A nanobody against an Actinomycetes histidine phosphatase family protein

A tryptophan in a beta strand was the most distinctive residue of the site on this target, a histidine phosphatase family protein from Actinomycetes (possibly just one domain of it). Around it lay short helical stretches and an acidic loop. All structures and effects described here came from computation, and none was measured in an experiment.

Target sequence: MPDVIRLVTHAELEEATTNDRQLSVSARLEAVLADGRSVVLLDDRGWSQSGPPGIRRYVTAEQIEATARTVVGPDEPFGGRTWEQMEDDHWGHLAGLLRHRGVDVTGGQLARLPHDVVLGERLRAWLA

Starting nanobody sequence: QVQLQESGGGLVQAGSSLRLACAATGSTFSINRIGWYRQAPGKQRGMVAIIDNEGKLTYADSVKGRFTISRDNAKNTVYLQMNSLKPEDTATYYCHAARRAPDPLFEIEPHYWGQGTQVTVSS

Backbone model:
Amino acid sequence: MPDVIRLVTHAELEEATTNDRQLSVSARLEAVLADGRSVVLLDDRGWSQSGPPGIRRYVTAEQIEATARTVVGPDEPFGGRTWEQMEDDHWGHLAGLLRHRGVDVTGGQLARLPHDVVLGERLRAWLA
Amino acid sequence: QVQLQESGGGLVQAGSSLRLACAATGSTFSINRIGWYRQAPGKQRGMVAIIDNEGKLTYADSVKGRFTISRDNAKNTVYLQMNSLKPEDTATYYCHAARRAPDPLFEIEPHYWGQGTQVTVSS
Repeated sequence: MPDVIRLVTHAELEEATTNDRQLSVSARLEAVLADGRSVVLLDDRGWSQSGPPGIRRYVTAEQIEATARTVVGPDEPFGGRTWEQMEDDHWGHLAGLLRHRGVDVTGGQLARLPHDVVLGERLRAWLA
Repeated sequence: QVQLQESGGGLVQAGSSLRLACAATGSTFSINRIGWYRQAPGKQRGMVAIIDNEGKLTYADSVKGRFTISRDNAKNTVYLQMNSLKPEDTATYYCHAARRAPDPLFEIEPHYWGQGTQVTVSS
């Protein structure tokens, strides 16, 4: 299996729960291999954001990109765990998914890769 | 990290009952709302039933009186009891959780989805 060279998060508008006061976005995290193939690491994430009417006026692409990276990352600590432990567990688990597929990578290596965000067609249209 | 695992789907006859379960693991202490959405082929995913952290229940009109959402906090599990099933209830049912917004001046709530469980109701 080729090496992982970067992470990509695909962010897309969730139309059914987006309205004049609320933005809803799905997030799918993929590892991109050196041969151009992608492996889905997370497809269960997203967020909503509430605000005053006309919420689109208060949201930028840069904010969406930053939020997408955050929500596919580790959750806040619980049960006496530190942020470092949460990070290690999160990236270690995802690296384990890749190793199960024959891709040799550690959680630390994965966490340090370049991480791009791609805005989906519906989300780009919503921002326009 | 929050993970959601659904179970209990299947193929049943119209008029039958099913009970779906969603087990939540990870950072579950901050879940503000948890519940069920469903998606039939070619349709948008829609809300079915939600229970919030205060115990408030919200149902889609199409399932009121037939479906009941409940929670077992000791097991971090949410249930959907589906009675009097109709062919129109055929869909993939997804567990969904939204976490509490950590900043009261900034209303971002992270969401988590299960993988889905299929419910098929034949006439």

Numbering is sequential along each chain, not an antibody scheme. Mutations were always in the nanobody, and each design was built on and compared with the best design so far.

At the start, the nanobody's CDR3 ran alongside the target strand containing Trp47, with Glu109, His111 and framework Trp113 making backbone hydrogen bonds to target Ser48, Gly46 and Asp44, respectively. CDR1, together with CDR3 residues Arg99 and Tyr112, met the target loop carrying Asp75, Glu76 and Phe78.

1. Glutamate 107 in CDR3 was mutated to leucine. The predicted effect was neutral, and the starting design stayed. The glutamate had only grazed target Ser48, Gln49 and Ser50, whereas the leucine made a backbone hydrogen bond with Ser50. Such a bond needs no particular side chain, and it brought no evident benefit here.

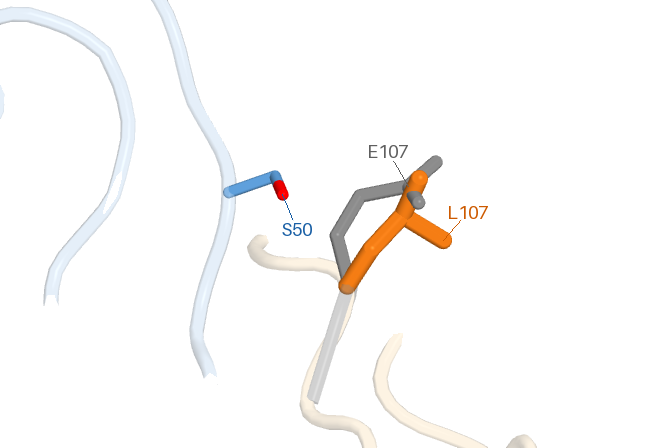
Glutamate 107 to leucine near target Ser50, with the old side chain in gray, the new one in orange and target residues in blue. Dashes in these pictures mark polar contacts in a single prediction; the text goes by what most predictions agree on, which may be fewer bonds.

2. Changing tyrosine 112 in CDR3 to leucine had a strongly negative predicted effect. The tyrosine had rested against target Arg45 and Asp75 and hydrogen-bonded to Asp75. With leucine, the complex could not be modelled reliably. A flat ring can lie along an arginine in a way that a branched side chain cannot, though this mutation removed both ring and hydroxyl.

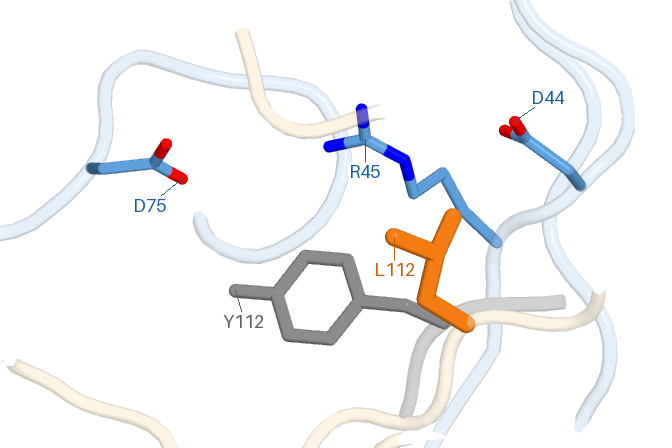
Tyrosine 112 to leucine, with target Asp44, Arg45 and Asp75.

3. Arginine 99 became leucine and proline 110 became serine, both in CDR3. Together their predicted effect was negative. Leu99 lost the arginine's salt bridges to target Asp75 and Glu76, and Ser110 only brushed Val71, on which the proline had sat. Nanobody Phe106 gained contact with target Ile55 and Tyr58, but that apparently did not make up for the losses.

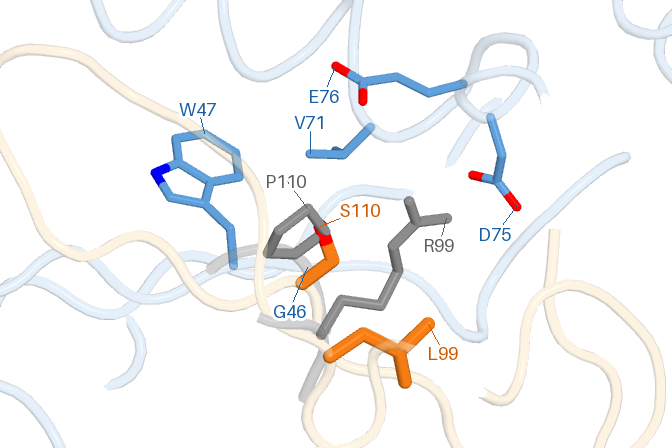
Arginine 99 to leucine and proline 110 to serine, with target Gly46, Trp47, Val71, Asp75 and Glu76.

4. This design combined serine 27 to arginine in CDR1 with arginine 99 to tyrosine, phenylalanine 106 to leucine and proline 110 to aspartate. The prediction was strongly negative. Leu106 reached target Gln49 and Tyr58, but the hydrogen bond from position 27 to the Glu76 backbone disappeared, as did the salt bridges from position 99. Asp110 put a charge beside hydrophobic Trp47 and Val71, and nanobody Ile108 came away from Trp47 and Thr67. Any of these could have contributed.

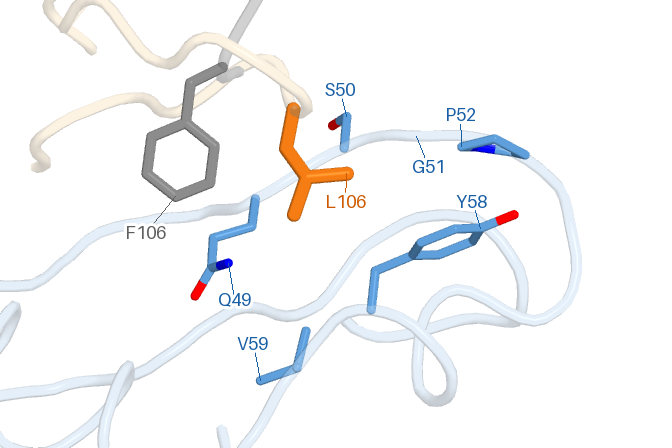
Phenylalanine 106 to leucine, with target Gln49, Ser50, Ile55's neighbor Pro52, Gly51, Tyr58 and Val59.

5. Arginine 99 to histidine, phenylalanine 106 to leucine, glutamate 109 to arginine and proline 110 to valine gave a negative predicted effect. Leu106 nestled against target Gln49, Ser50, Ile55 and Tyr58, Arg109 kept the backbone bond to Ser48, and Val110 stayed on Val71. The clearest loss was at His99, which is shorter than arginine and mostly uncharged, and which hardly reached Asp75.

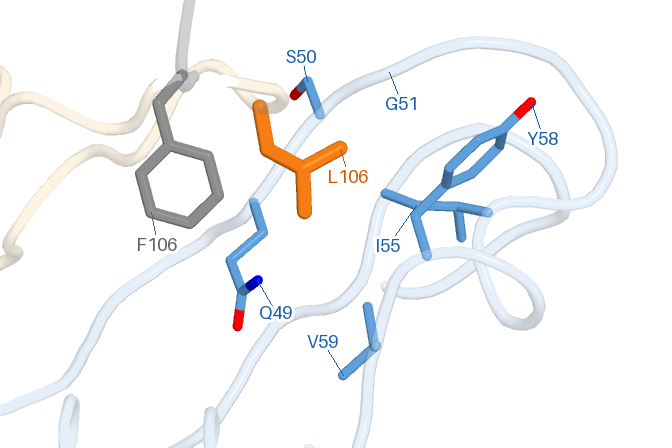
Phenylalanine 106 to leucine, with target Gln49, Ser50, Gly51, Ile55, Tyr58 and Val59.

6. With phenylalanine 29 in CDR1 changed to isoleucine and histidine 111 to glutamine, the predicted effect was negative. Ile29 failed to hold the ring's contacts with target Glu76 and Phe78. Gln111 preserved the histidine's hydrogen bonds to Gly46 and Ser48 but no longer lay snugly against Ser48. Both positions gave up some contact, so the cost could not be assigned to either.

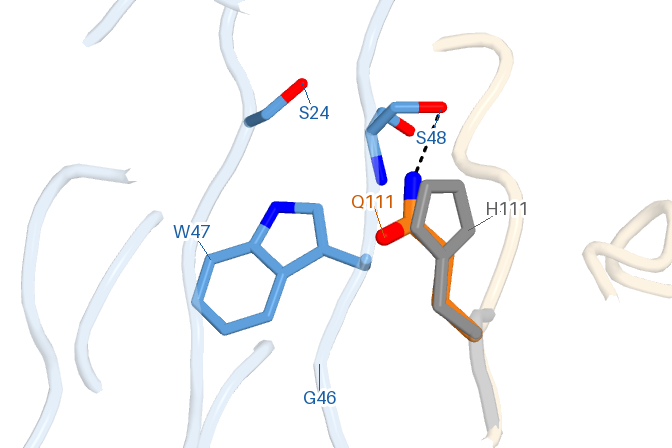
Histidine 111 to glutamine, with target Ser24, Gly46, Trp47 and Ser48.

7. Glutamate 109 was replaced by leucine and tyrosine 112 by glycine. The predicted effect was negative and large, with no trustworthy placement of the nanobody. Position 109 had bonded to target Ser48 through its backbone, which leucine could in principle also do. Glycine left nothing to cover Arg45 and added flexibility, making it the likelier cause.

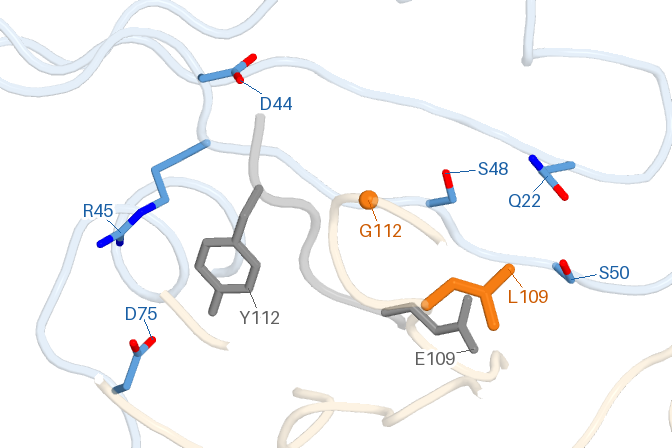
Glutamate 109 to leucine and tyrosine 112 to glycine, with target Gln22, Asp44, Arg45, Ser48, Ser50 and Asp75.

8. Arginine 99 to threonine, on its own, was strongly negative in the prediction. The short, neutral threonine made no lasting contact where arginine had paired with target Asp75 and Glu76, and nanobody Val2 lost its backbone hydrogen bond to Asp75. This isolated the arginine's value and suggested that the acidic loop favored a long, positively charged partner.

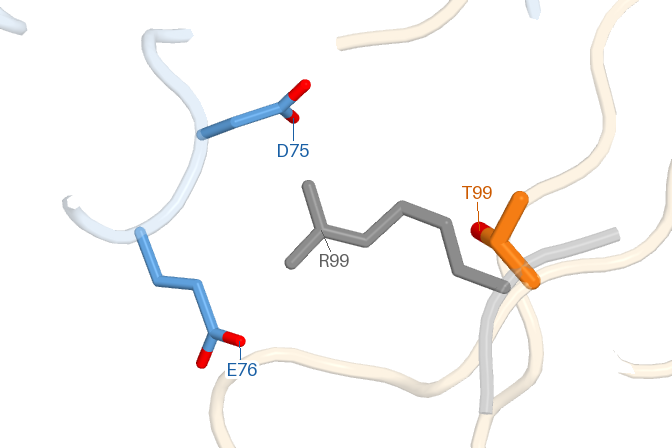
Arginine 99 to threonine, with target Asp75 and Glu76.

9. Phenylalanine 29 to valine and serine 30 to lysine in CDR1 came with glutamate 107 to glutamine and proline 110 to alanine. The predicted effect was positive, making this the best design so far. Val29 still touched target Phe78, and Lys30 formed a salt bridge with Glu76, which the serine had scarcely reached and Arg99 now released. Gln107 made a backbone bond to Ser50, while Ala110 loosened its hold on Val71. Unchanged Phe106 settled against Ile55, Tyr58 and Val59. The added charge and the hydrophobic burial were plausible contributors, but neither was tested alone.

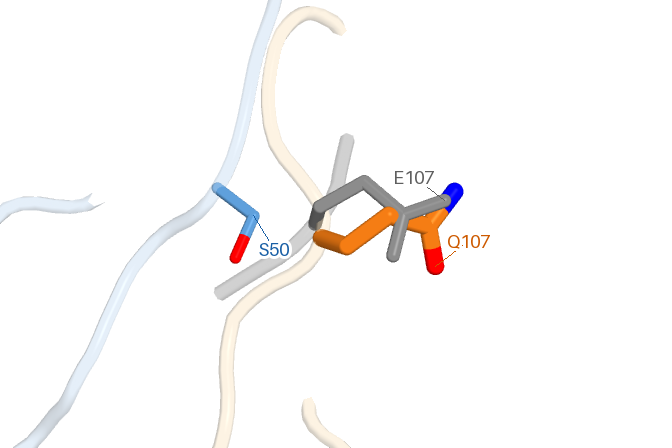
Glutamate 107 to glutamine, with target Ser50.

10. Valine 29 went back to phenylalanine, and phenylalanine 106 became valine. A large negative effect was predicted. Phe106 had spanned target Gln49, Ile55, Tyr58, Val59 and Gln63, while the smaller valine reached only Gln49. Phe29 did not recover its original fit and left Phe78. Uncovering the hydrophobic patch around Tyr58 probably accounted for part of the drop.

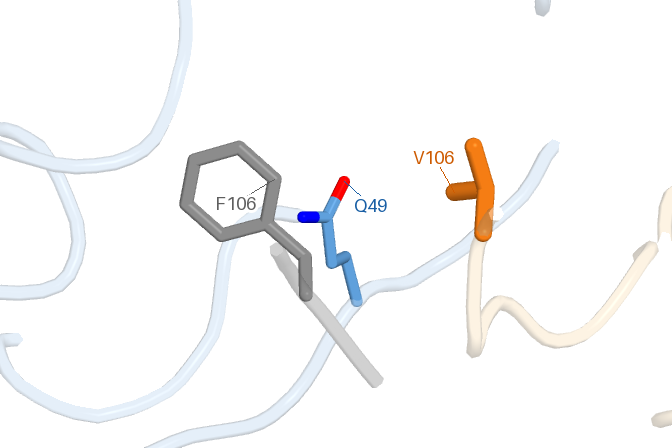
Phenylalanine 106 to valine near target Gln49, with the old binder laid onto the new pose.

11. Tyrosine 112 to serine had a negative predicted effect. Serine only skimmed target Asp44 and Arg45 and lost the hydrogen bond to Asp75, although nanobody Gln1 and Ser27 picked up contacts with Arg45 and Asp75, respectively. A hydroxyl on a short side chain was evidently no substitute for tyrosine.

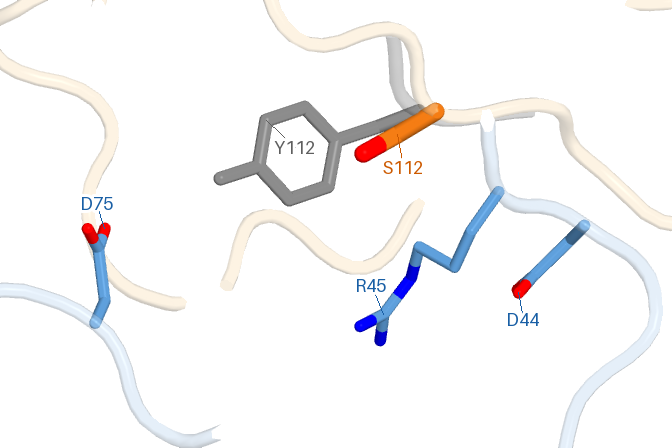
Tyrosine 112 to serine, with target Asp44, Arg45 and Asp75.

12. Glycine 26 in CDR1 was changed to arginine, phenylalanine 106 to tyrosine, glutamate 109 to glycine and tyrosine 112 to aspartate. The predicted effect was heavily negative, and no dependable binding arrangement emerged to explain it. Asp112 would have replaced a ring with a negative charge near target Asp44 and Asp75, and Gly109 could have loosened the segment paired with Ser48, but these remained guesses.

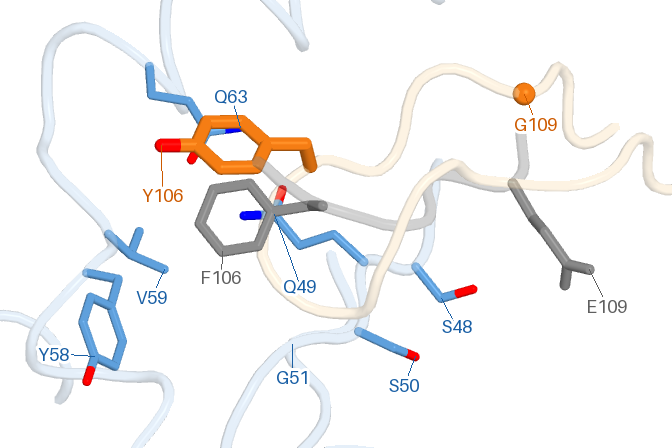
Phenylalanine 106 to tyrosine and glutamate 109 to glycine, laid onto the earlier design's pose, with target Ser48, Gln49, Ser50, Tyr58, Val59 and Gln63.

13. Valine 29 to histidine, lysine 30 to serine, arginine 100 to leucine and glutamate 109 to lysine were predicted to have a negative effect. His29 maintained contact with target Phe78, Lys109 kept the backbone bond to Ser48, and CDR3 position 100 stayed clear of the target. Ser30 gave up the salt bridge to Glu76, the most obvious loss, while nanobody Ile108 traded Gln49 for Thr67.

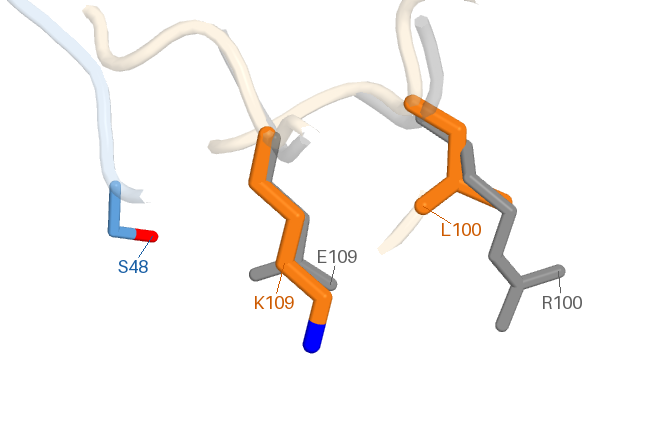
Glutamate 109 to lysine and arginine 100 to leucine, with target Ser48.

14. Valine 29 to histidine was paired with alanine 110 to phenylalanine. The predicted effect was positive, and both mutations were carried forward. His29 met target Phe78 as valine had, and nanobody Ser27 gained a hydrogen bond to Asp75. The bigger change was at Phe110, which lay against Trp47, Thr70 and Val71, a largely nonpolar surface that alanine had left mostly bare. Covering it was the likely source of the gain.

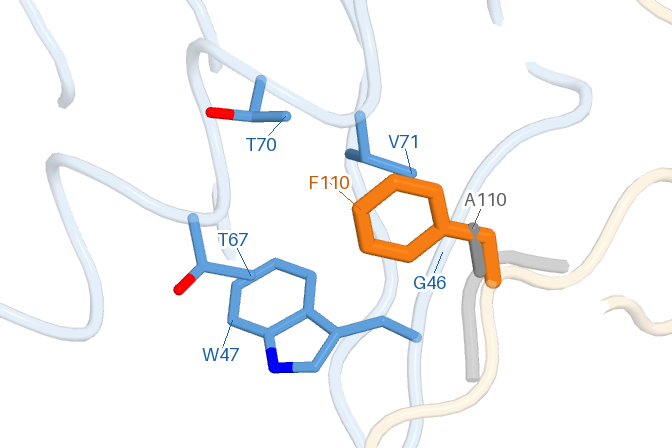
Alanine 110 to phenylalanine, with target Gly46, Trp47, Thr67, Thr70 and Val71.

15. Glycine 26 to glutamine, arginine 99 to asparagine, phenylalanine 106 to tyrosine and isoleucine 108 to leucine came out strongly negative in the prediction. Gln26 gained contact with target Phe78, and Leu108 with Trp47. However, Asn99 lost the salt bridges to Asp75 and Glu76, and Tyr106 disengaged from the Ile55, Tyr58 and Val59 patch, perhaps because its hydroxyl was hard to accommodate there.

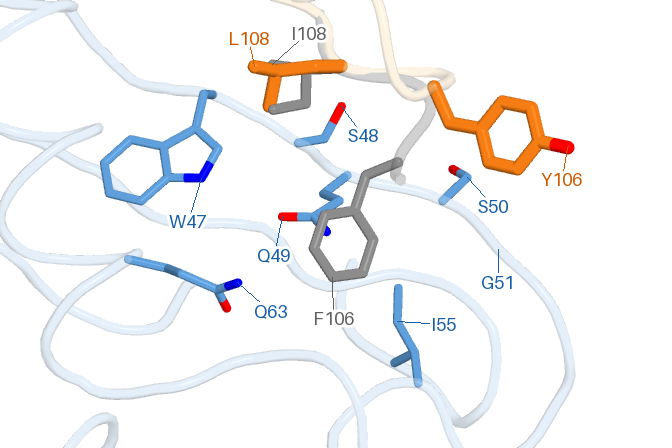
Phenylalanine 106 to tyrosine and isoleucine 108 to leucine, with target Trp47, Ser48, Gln49, Ser50, Ile55 and Gln63.

16. Arginine 99 to tyrosine with isoleucine 108 to phenylalanine made essentially no predicted difference, so neither was kept. Tyr99 lost the salt bridges, but nanobody Lys30 formed a new one with target Asp75. Phe108 reached Trp47 and Thr67 in addition to Gln49. The substitute charge and the larger ring may have offset the missing arginine.

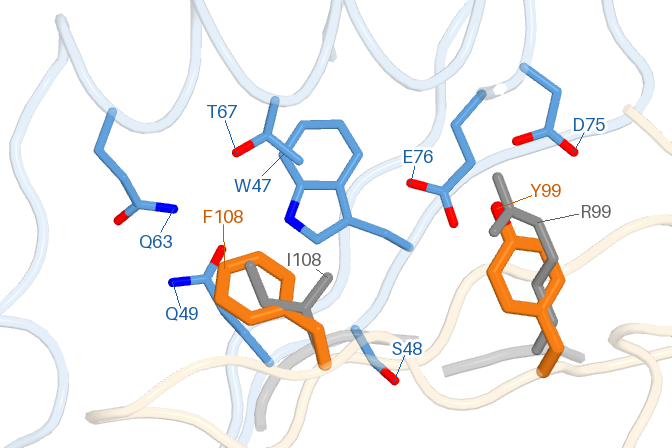
Arginine 99 to tyrosine and isoleucine 108 to phenylalanine, with target Trp47, Ser48, Gln49, Gln63, Thr67, Asp75 and Glu76.

17. For tyrosine 112 to phenylalanine alone, the predicted effect was positive, and the mutation was kept. The ring remained on target Arg45 while the hydrogen bond to Asp75 vanished, and nanobody Gln1 shifted to bond with the Thr70 backbone. Set beside the leucine and serine results, this suggested that the ring mattered and the hydroxyl was dispensable. The contacts did not clearly show why removing it helped.

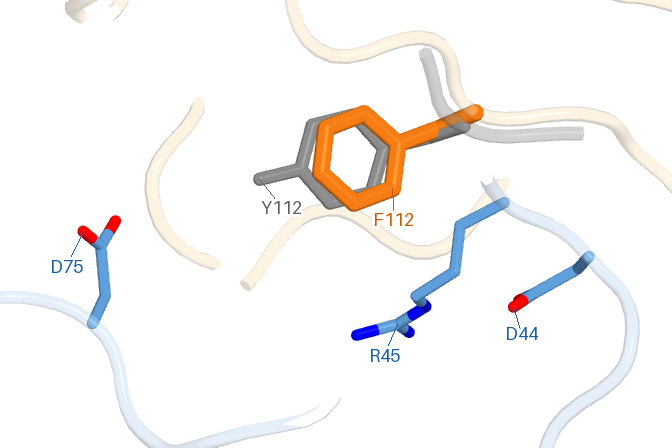
Tyrosine 112 to phenylalanine, with target Asp44, Arg45 and Asp75.

That last design was the best overall, with a confidently modelled interface and a large predicted improvement over the start. It carried His29, Lys30, Gln107, Phe110 and Phe112 as its mutations.

Final nanobody sequence: QVQLQESGGGLVQAGSSLRLACAATGSTHKINRIGWYRQAPGKQRGMVAIIDNEGKLTYADSVKGRFTISRDNAKNTVYLQMNSLKPEDTATYYCHAARRAPDPLFQIEFHFWGQGTQVTVSS

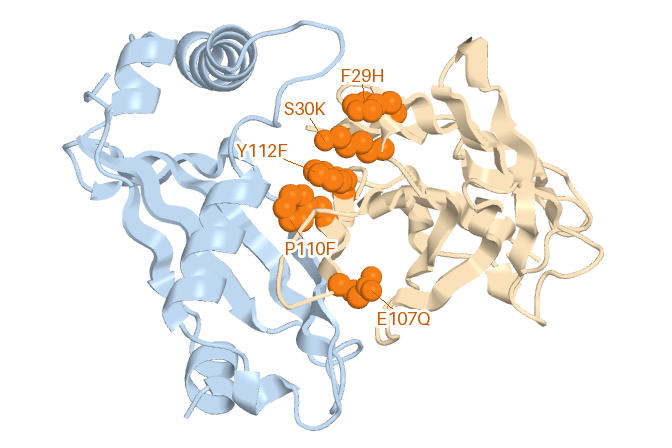
The final complex, with the target in pale blue, the nanobody in pale orange and side chains that differ from the start as orange spheres.

For this target, the predictions favored a CDR3 whose backbone at positions 107, 109 and 111, continuing into framework 113, paired with target Ser50, Ser48, Gly46 and Asp44. Along that segment they favored phenylalanine at 106 for the Ile55, Tyr58 and Val59 patch, at 110 for Trp47, Thr70 and Val71, and at 112 for Arg45, with a hydrophobic residue at 108 beside Trp47 and Gln49. At the acidic loop they favored positive charge, with Arg99 facing Asp75 and Lys30 facing Glu76, while His29 covered Phe78.

They argued against a nonaromatic residue at 112 and against removing either positive charge without compensation. Valine or tyrosine at 106 and polar residues at 110 also looked unfavorable, although those were only seen alongside other mutations.